# Fitting a nanobody to plant WDR5A

An aspartate sits beside a cluster of aromatic rings on WDR5A, a plant component of the COMPASS-like H3K4 histone methylase. What does such a surface ask of a 122-residue nanobody?

Target sequence: MAAPVADDASASPGYVLRSTLEGHRRAVSTVKFSPDGRLLASASADKLLRVWSSSDLTPVAELEGHGEGVSDLSFSPDGRLLASASDDRTVRIWDLAVGGGARLVKTLTGHTNYAFCVSFSPHGNVLASGSFDETVRVWEVRSGKCLRVLPAHSEPVTAVDFDREGDMIVSGSYDGLCRVWDSATGHCVKTLIDDESPPVSFAKFSPNGKFILAATLDSTLLESF

Starting nanobody: QVQLVESGGGSVQPGGSLRLSCVVSGYIPSIYSLGWFRQVPGKGLEWVSGIVRKPGFAYYADSVKGRFTISQDNAKNTVYLQMNSLKPEDTAMYYCAASEGKLLGLSLIDYWGKGTQVTVSS

Structure prediction before any mutation:
């Protein structure tokens, strides 16, 4: 049972631990729910992704094949596909099809250093990846082809996200910047700069698309777009 | 269990140099990132520099970029912070920090050293 967001300690119950899911042998890099909330996926330095049923927390799939640790994952909007970003410099696309467990569908090669972050567009036709090679790449999901290489940052890219319409991509980087890109043209639309900003560790569009939430190594920023 | 021991702190004149060391012992394969934080008197903890052990990627706060260099010696399980062109505002307690993840954010630090004092004054 999930508790609401905590308020005054004396006013209402906070969150409580419901279960601990075990199986990964090294640090878990990320955990995410599928769009319909029925699945939970995790990625780990142990080179695996794991998928669990969210209702009874039983294992559904173990996604094996990456040659190095996995830093990020993203569900496609329909929940049928999973993308993974790995230190082996690849992004992989997995089909979570019924009856056979997960199956590797595509291996996206092109990044010249760790693939660190990944996000499907809201339409599911493309995905974006950010890398230690300082680029963001946009990939066509169906073909596995790289559509664009954005020279996005001067340091490793730590975060990518699409806006709700799939028109814009936000990227964050160790260089302390967040940048917004036109997905179709690859042009930089805006650079968000903080004079004393440490590396950006998180960047995401708000649900209404009017704000970007970003976190740095020592603070959280909210920026109007 | 992982332990971090800093050394190399001290007092220097403005423009001087110091080299801090952090020796890491215990279960080393789980440590992915190492780095340095500092606490200036009267202020909170400030991130200074980090290194991702593989592929050896080093990164720095803007305030120290060009003056400080982080490096590692994997044979000795040691990370160093070479501090050049020191300024009075660099005066702080310097802490070695380690994480099992790539990011070295305050909430993501798994292990801390006890700190070593650096004082820069004329």
């Amino acid at each position: 049972m999930a508790a609401p967001v905590a308020d005054d300690a004396s006013a209402s119950p906070g969150y409580v631990l419901r279960s601990t899911l075990e199986g990964h042998r090294r640090a878990v890099s990320t955990v995410k729910f599928s769009p319909d909330g029925r699945l939970l996926a995790s990625a780990s330095a142990d080179k695996l992704l794991r998928v669990w049923s969210s209702s009874d927390l039983t294992p559904v799939a173990e996604l094996e094949g990456h040659g190095e640790g996995v830093s990020d994952l993203s569900f496609s909007p329909d929940g049928r596909l999973l993308a993974s970003a790995s230190d082996d410099r690849t992004v992989r696309i997995w089909d979570l099809a019924v009856g056979g467990g997960a199956r590797l569908v595509k291996t996206l090669t092109g990044h010249t250093n760790y693939a660190f972050c990944v996000s499907f567009s809201p339409h599911g036709n493309v995905l974006a990846s950010g890398s230690f090679d300082e680029t963001v790449r946009v990939w066509e999901v169906r073909s596995g082809k790289c559509l664009r290489v954005l020279p996005a940052h001067s340091e490793p890219v730590t975060a990518v996200d699409f806006d709700r319409e799939g028109d814009m991509i936000v990227s964050g980087s160790y260089d302390g910047l967040c940048r917004v890109w036109d997905s179709a043209t690859g042009h930089c639309v805006k650079t968000l700069i903080d004079d004393e900003s440490p590396p950006v560790s998180f960047a995401k569009f708000s649900p209404n698309g009017k704000f970007i939430l970003a976190a740095t190594l020592d603070s959280t920023l909210l920026e109007s777009f | 269990q992982v332990q971090l021991v800093e050394s190399g702190g001290g007092s220097v004149q403005p423009g001087g140099s110091l080299r801090l060391s952090c020796v890491v012992s215990g279960y080393i394969p789980s440590i992915y990132s190492l780095g340095w934080f500092r606490q200036v008197p009267g202020k909170g903890l400030e991130w200074v520099s980090g290194i991702v052990r593989k592929p050896g990627f080093a990164y720095y706060a803007d305030s120290v970029k060009g003056r400080f260099t982080i490096s590692q010696d994997n044979a000795k399980n040691t990370v160093y912070l070479q501090m050049n062109s020191l300024k009075p505002e660099d005066t702080a307690m310097y802490y070695c920090a380690a994480s099992e993840g790539k990011l070295l954010g305050l909430s993501l630090i798994d292990y801390w050293g006890k700190g070593t004092q650096v004082t820069v004054s004329s």

Every structure here, and every verdict on binding, is computed rather than measured. Numbering runs sequentially along each chain, without an antibody scheme.

At the start, the binder's CDR3 residue K102 forms a salt bridge with that aspartate, target D87, while CDR2 lies against target Y114, F132 and Y174. Each variant is made from the best design so far, the template, and compared with it. All swaps are in the binder.

## 1. I28T/P55I/G105I

Is I28T/P55I/G105I bad news for binding? Yes, predicted binding suffers badly.

In the template, I28 in CDR1 has no lasting contact with the target, P55 in CDR2 rests against target Y114, and G105 in CDR3 grazes target L217. The variant cannot be placed reliably on the target. With three simultaneous swaps, we cannot assign blame, and we keep the starting design.

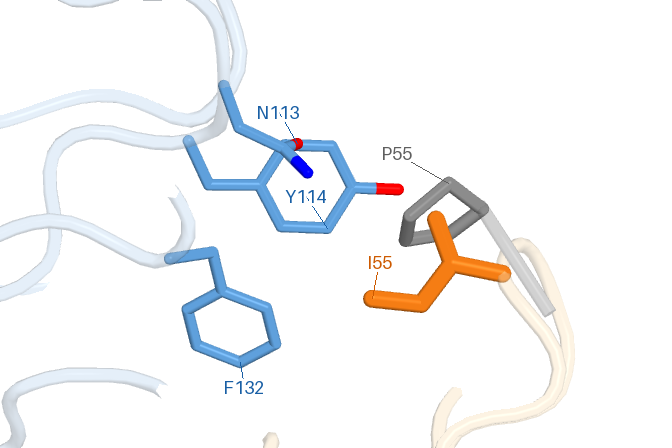
P55I near target N113, Y114 and F132, with the old side chain gray, the new one orange and target residues blue. Each close-up shows one of several predicted models, with close polar atoms joined by dashes; the text counts only contacts that most of the models share.

## 2. L103K

Will L103K let the binder engage the target more strongly? No, far less strongly, the prediction says.

L103 in CDR3 nestles against target F116, Y174 and S201. With lysine there, no convincing complex emerges. A likely reason is that this largely aromatic patch suits a hydrocarbon and offers little compensation for pulling a charge out of water. Leucine stays.

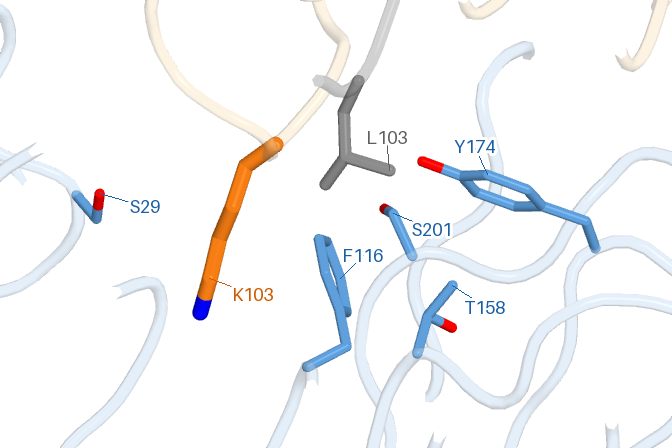
L103K among target F116, T158, Y174 and S201.

## 3. P55I

Would you call P55I alone a gain or a loss? Seemingly a loss, as computed.

Proline lies against the ring of target Y114, whereas the isoleucine variant has no dependable placement. Proline both fits well on aromatic faces and restricts its own backbone, so the swap may disturb the contact or the shape of CDR2. This could account for part of the first variant's larger loss. We keep P55.

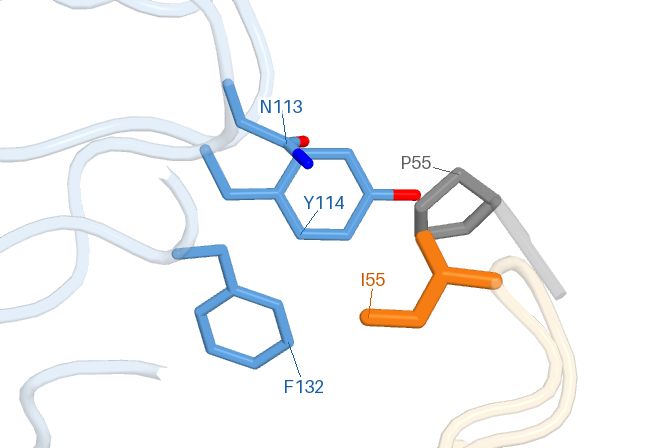
P55I beside target N113, Y114 and F132.

## 4. L106I

Does L106I give the target a stronger partner than the template? No, a much weaker one is predicted.

L106 in CDR3 only brushes target L217, yet after the swap the binder's position becomes uncertain. Isoleucine branches closer to the backbone than leucine, but so faint a contact does not explain so large a loss. The template is unchanged.

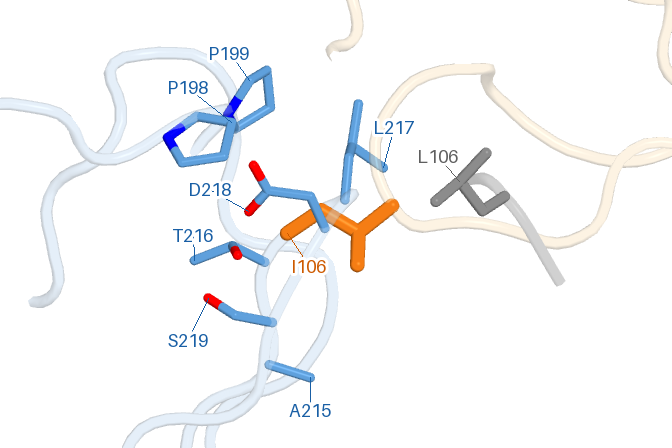
L106I, with the variant laid onto the earlier design's pose, near target P198, P199, L217 and D218.

## 5. I28T/K54G/G56D

Which word fits the binding of I28T/K54G/G56D, stronger or weaker? Stronger, by prediction.

Positions 28 in CDR1 and 56 in CDR2 make no persistent target contact before or after. K54 has a backbone hydrogen bond with target Y114, while G54 merely skims that residue.

The contacts therefore offer no clear explanation. Glycine may let CDR2 turn more comfortably, or the loop's more negative charge may help, but no single swap can take the credit. All three enter the template.

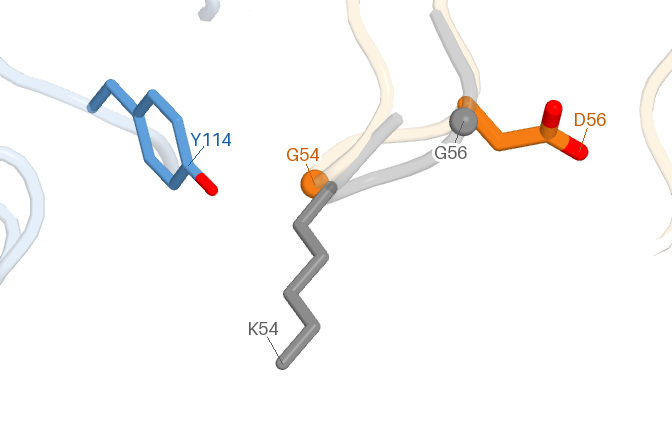
K54G and G56D beside target Y114.

## 6. G54I

Does G54I spell trouble for binding? Yes, computed binding falls sharply.

The template's glycine makes only glancing contact with target Y114, and the isoleucine variant finds no trustworthy arrangement. Size alone is an unlikely cause, since the starting design accommodates lysine here. Perhaps this part of CDR2 needs a backbone shape that a branched side chain resists. G54 remains.

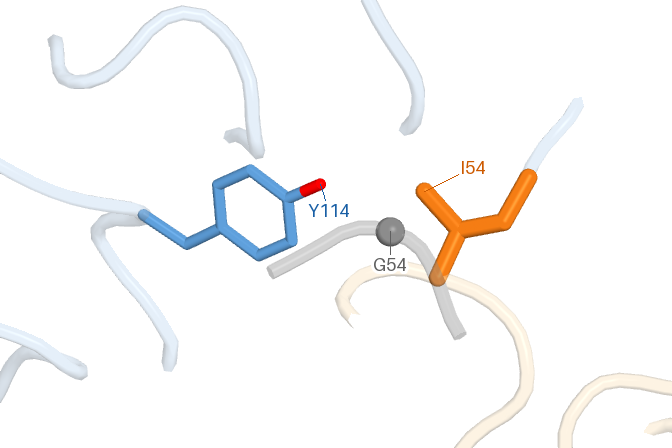
G54I next to target Y114.

## 7. G105I

Will G105I alone tighten the binder's hold? Yes, the modelled hold is stronger.

Where glycine just reaches target L217, isoleucine settles against target S201. Elsewhere, binder Y32 gains contact with target A45, binder E100 with target A27, and binder L103 with target T158, although binder F57 loses contact with target F132.

The added hydrocarbon plausibly fills spare room and adjusts how the loops sit. Notice that this swap was part of the first variant: a losing combination can contain a swap that helps in another setting. I105 joins the template.

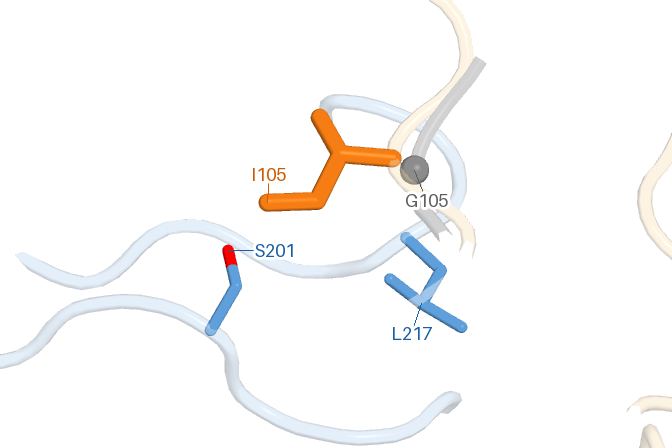
G105I with target S201 and L217.

## 8. P29K/G54L/K102F

In your view, is P29K/G54L/K102F a gain or a loss? By all appearances a heavy loss in predicted binding.

P29 in CDR1 lightly touches target R26, as G54 does target Y114. K102 does much more. Besides its salt bridge to target D87, it hydrogen-bonds to target S71, lies against target Y114, F116 and F132, and has a backbone hydrogen bond with target Y174.

The variant yields no reliable complex. Phenylalanine cannot replace lysine's charged tip, which makes K102F a natural suspect, but G54L also alters a sensitive position and P29K is untested alone. None is kept.

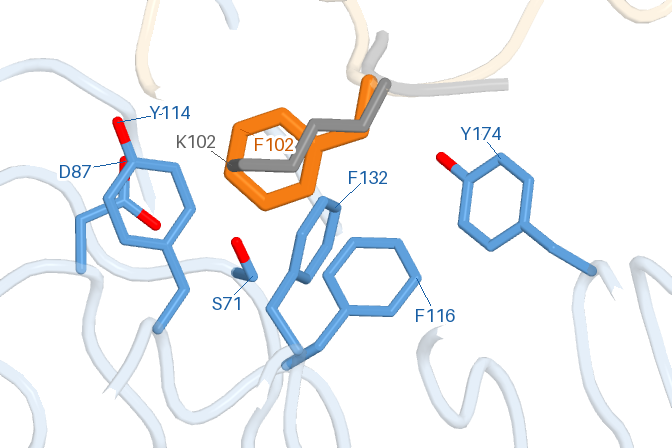
K102F, with the variant laid onto the earlier design's pose, among target S71, D87, Y114, F116, F132 and Y174.

## 9. L103T

Could L103T offer the target a stronger partner? No, the expected partner is far weaker.

In this template, L103 touches target F116, T158, Y174, S201 and L217. With threonine, the binder has no well-defined seat. Threonine is shorter and more polar, and probably cannot span the same patch. Together with L103K, this suggests that the position needs both bulk and nonpolar character. Leucine stays again.

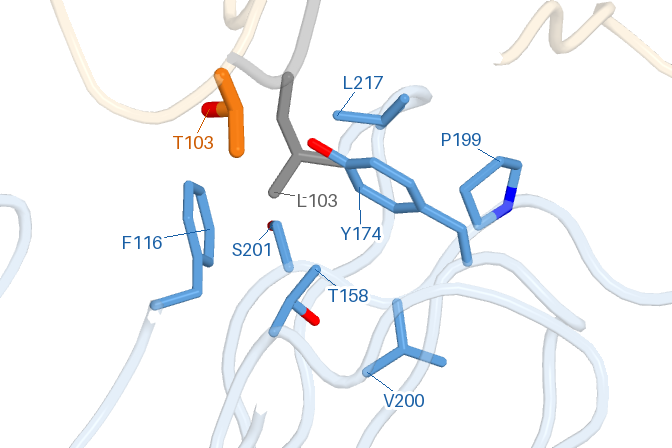
L103T surrounded by target F116, T158, Y174, S201 and L217.

## 10. Y32E

Stronger or weaker: which do you pick for Y32E? Stronger, according to the calculation.

Y32 in CDR1 leans on target A45 and hydrogen-bonds to target D87. Glutamate gives up both interactions and puts a negative charge near that same aspartate. We would ordinarily expect a penalty, so the contacts do not explain the gain, and it is no general argument for pairing like charges. E32 is carried forward.

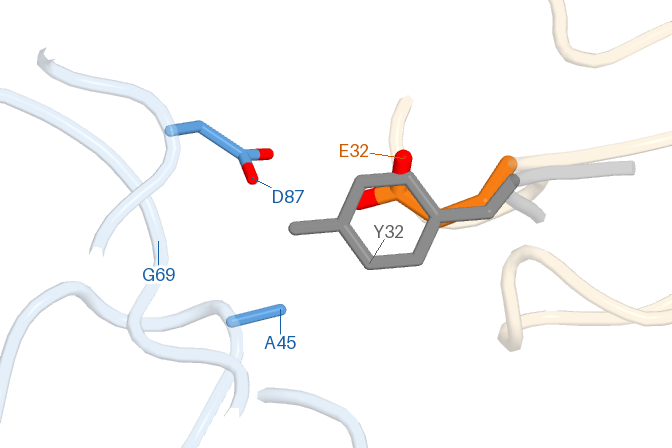
Y32E near target A45, G69 and D87.

## 11. F57I

Frankly, is F57I bad news? Yes, modelled binding suffers greatly.

F57 in CDR2 spreads across target E155, P156 and Y174, and in the current template it again reaches target F132. Isoleucine retains only the contact with P156. Framework residue W47 picks up target P198, evidently without making up the difference. A broad, flat ring seems to bridge this surface in a way that a compact branched chain cannot. We retain F57.

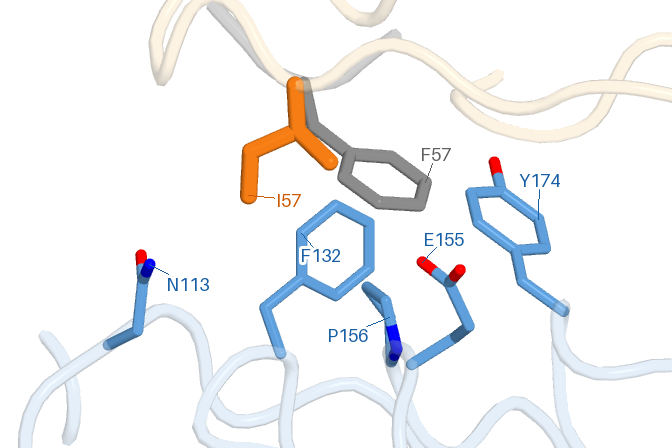
F57I facing target F132, E155, P156 and Y174.

## 12. L106I

Will L106I help the present template engage more strongly? No, it is predicted to bind about as strongly.

L106 now has no consistent target contact, and isoleucine adds only a faint touch on target L217. That fits a neutral result, and the template stands. Recall that the identical swap was very costly in the starting design. Its effect apparently depends on the surrounding sequence, perhaps including the new neighbor I105.

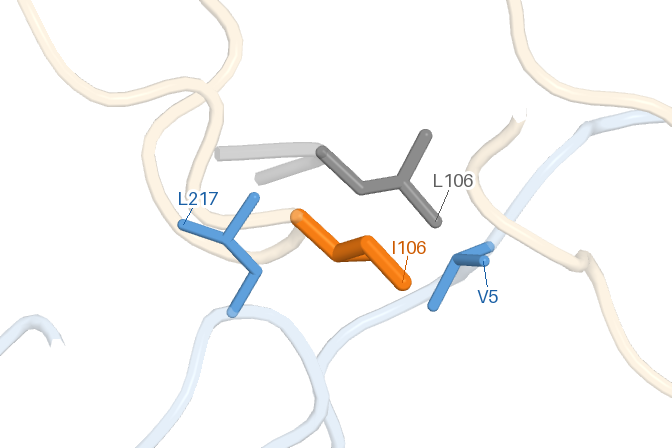
L106I with target V5 and L217.

## 13. P29S

Would you count P29S as a gain or a loss? Seemingly neither; computed binding is a wash.

Proline grazes target R26, and the serine variant forms a backbone hydrogen bond with it. Such a bond may simply replace one with water, or be offset by the greater flexibility of CDR1 without proline. P29 stays.

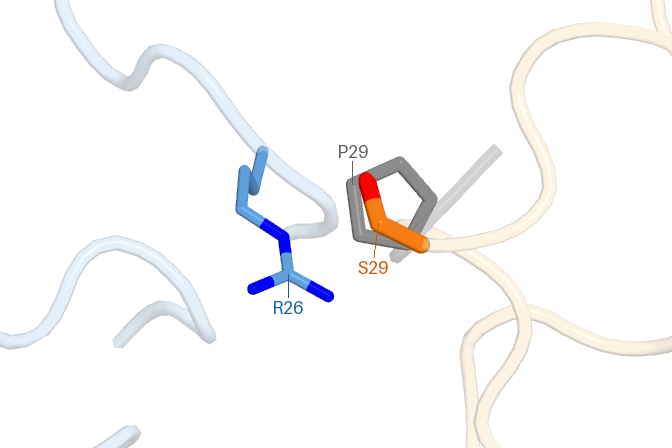
P29S beside target R26.

## 14. P29S/A58T/L106I

Does P29S/A58T/L106I make a stronger partner than the template? No, a roughly equivalent one, as modelled.

S29 again has its backbone hydrogen bond with target R26. Position 58 in CDR2 makes no stable target contact as either residue. Unlike the leucine it replaces, I106 forms a backbone-to-backbone hydrogen bond with target L217 and rests against target D218.

Meanwhile, binder D62 loses its hydrogen bond to the backbone of target S197, and binder E100 parts from target A27. The gains and losses may cancel, and the template is retained.

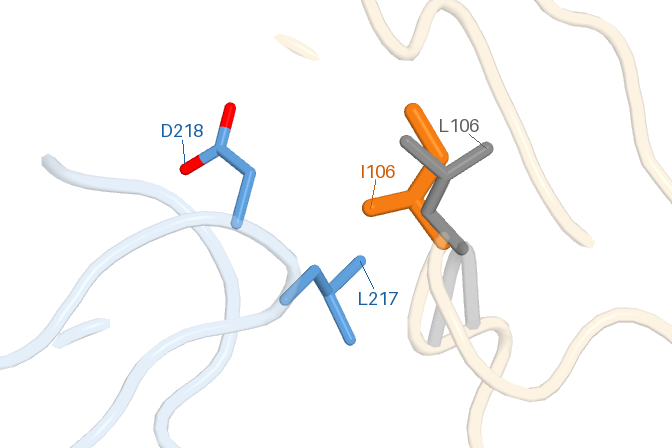
L106I alongside target L217 and D218.

## What does this target want?

The best design is variant 10, which carries I28T/Y32E/K54G/G56D/G105I relative to the start. It is predicted to bind far better than the starting nanobody, and its interface is modelled with confidence.

Final sequence: QVQLVESGGGSVQPGGSLRLSCVVSGYTPSIESLGWFRQVPGKGLEWVSGIVRGPDFAYYADSVKGRFTISQDNAKNTVYLQMNSLKPEDTAMYYCAASEGKLLILSLIDYWGKGTQVTVSS

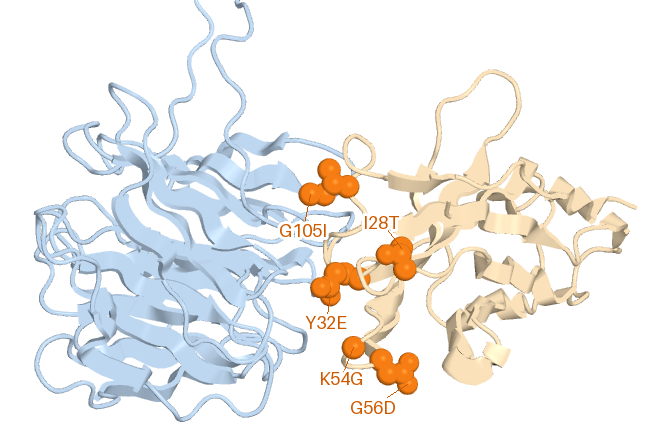
The whole final complex, with the target pale blue, the binder pale orange and side chains that differ from the start as orange spheres.

In CDR3, the predictions favor leucine at 103, against target Y174 and its neighbors, and isoleucine over glycine at 105, against target S201. Every template also keeps K102, whose hydrocarbon stem lies among target Y114, F116 and F132 while its charge meets target D87. The case for that lysine rests mainly on its contacts, since it is never swapped alone.

In CDR2, they favor proline at 55 against target Y114 and F132, and a phenylalanine ring at 57 spanning target F132, E155, P156 and Y174. Binder W47, V52, Y59 and D62 add further contacts but go untested. Glutamate at 32 is preferred to tyrosine for reasons that remain unclear, and T28, G54 and D56 are favored as a group.

The predictions argue against charged or small polar residues at 103, and against isoleucine at 54, 55 or 57. They show no net reward for the variants that add hydrogen bonds at 29 and 106. Above all, they favor keeping well-fitted nonpolar side chains on the target's aromatic cluster, around a lysine that reaches its aspartate.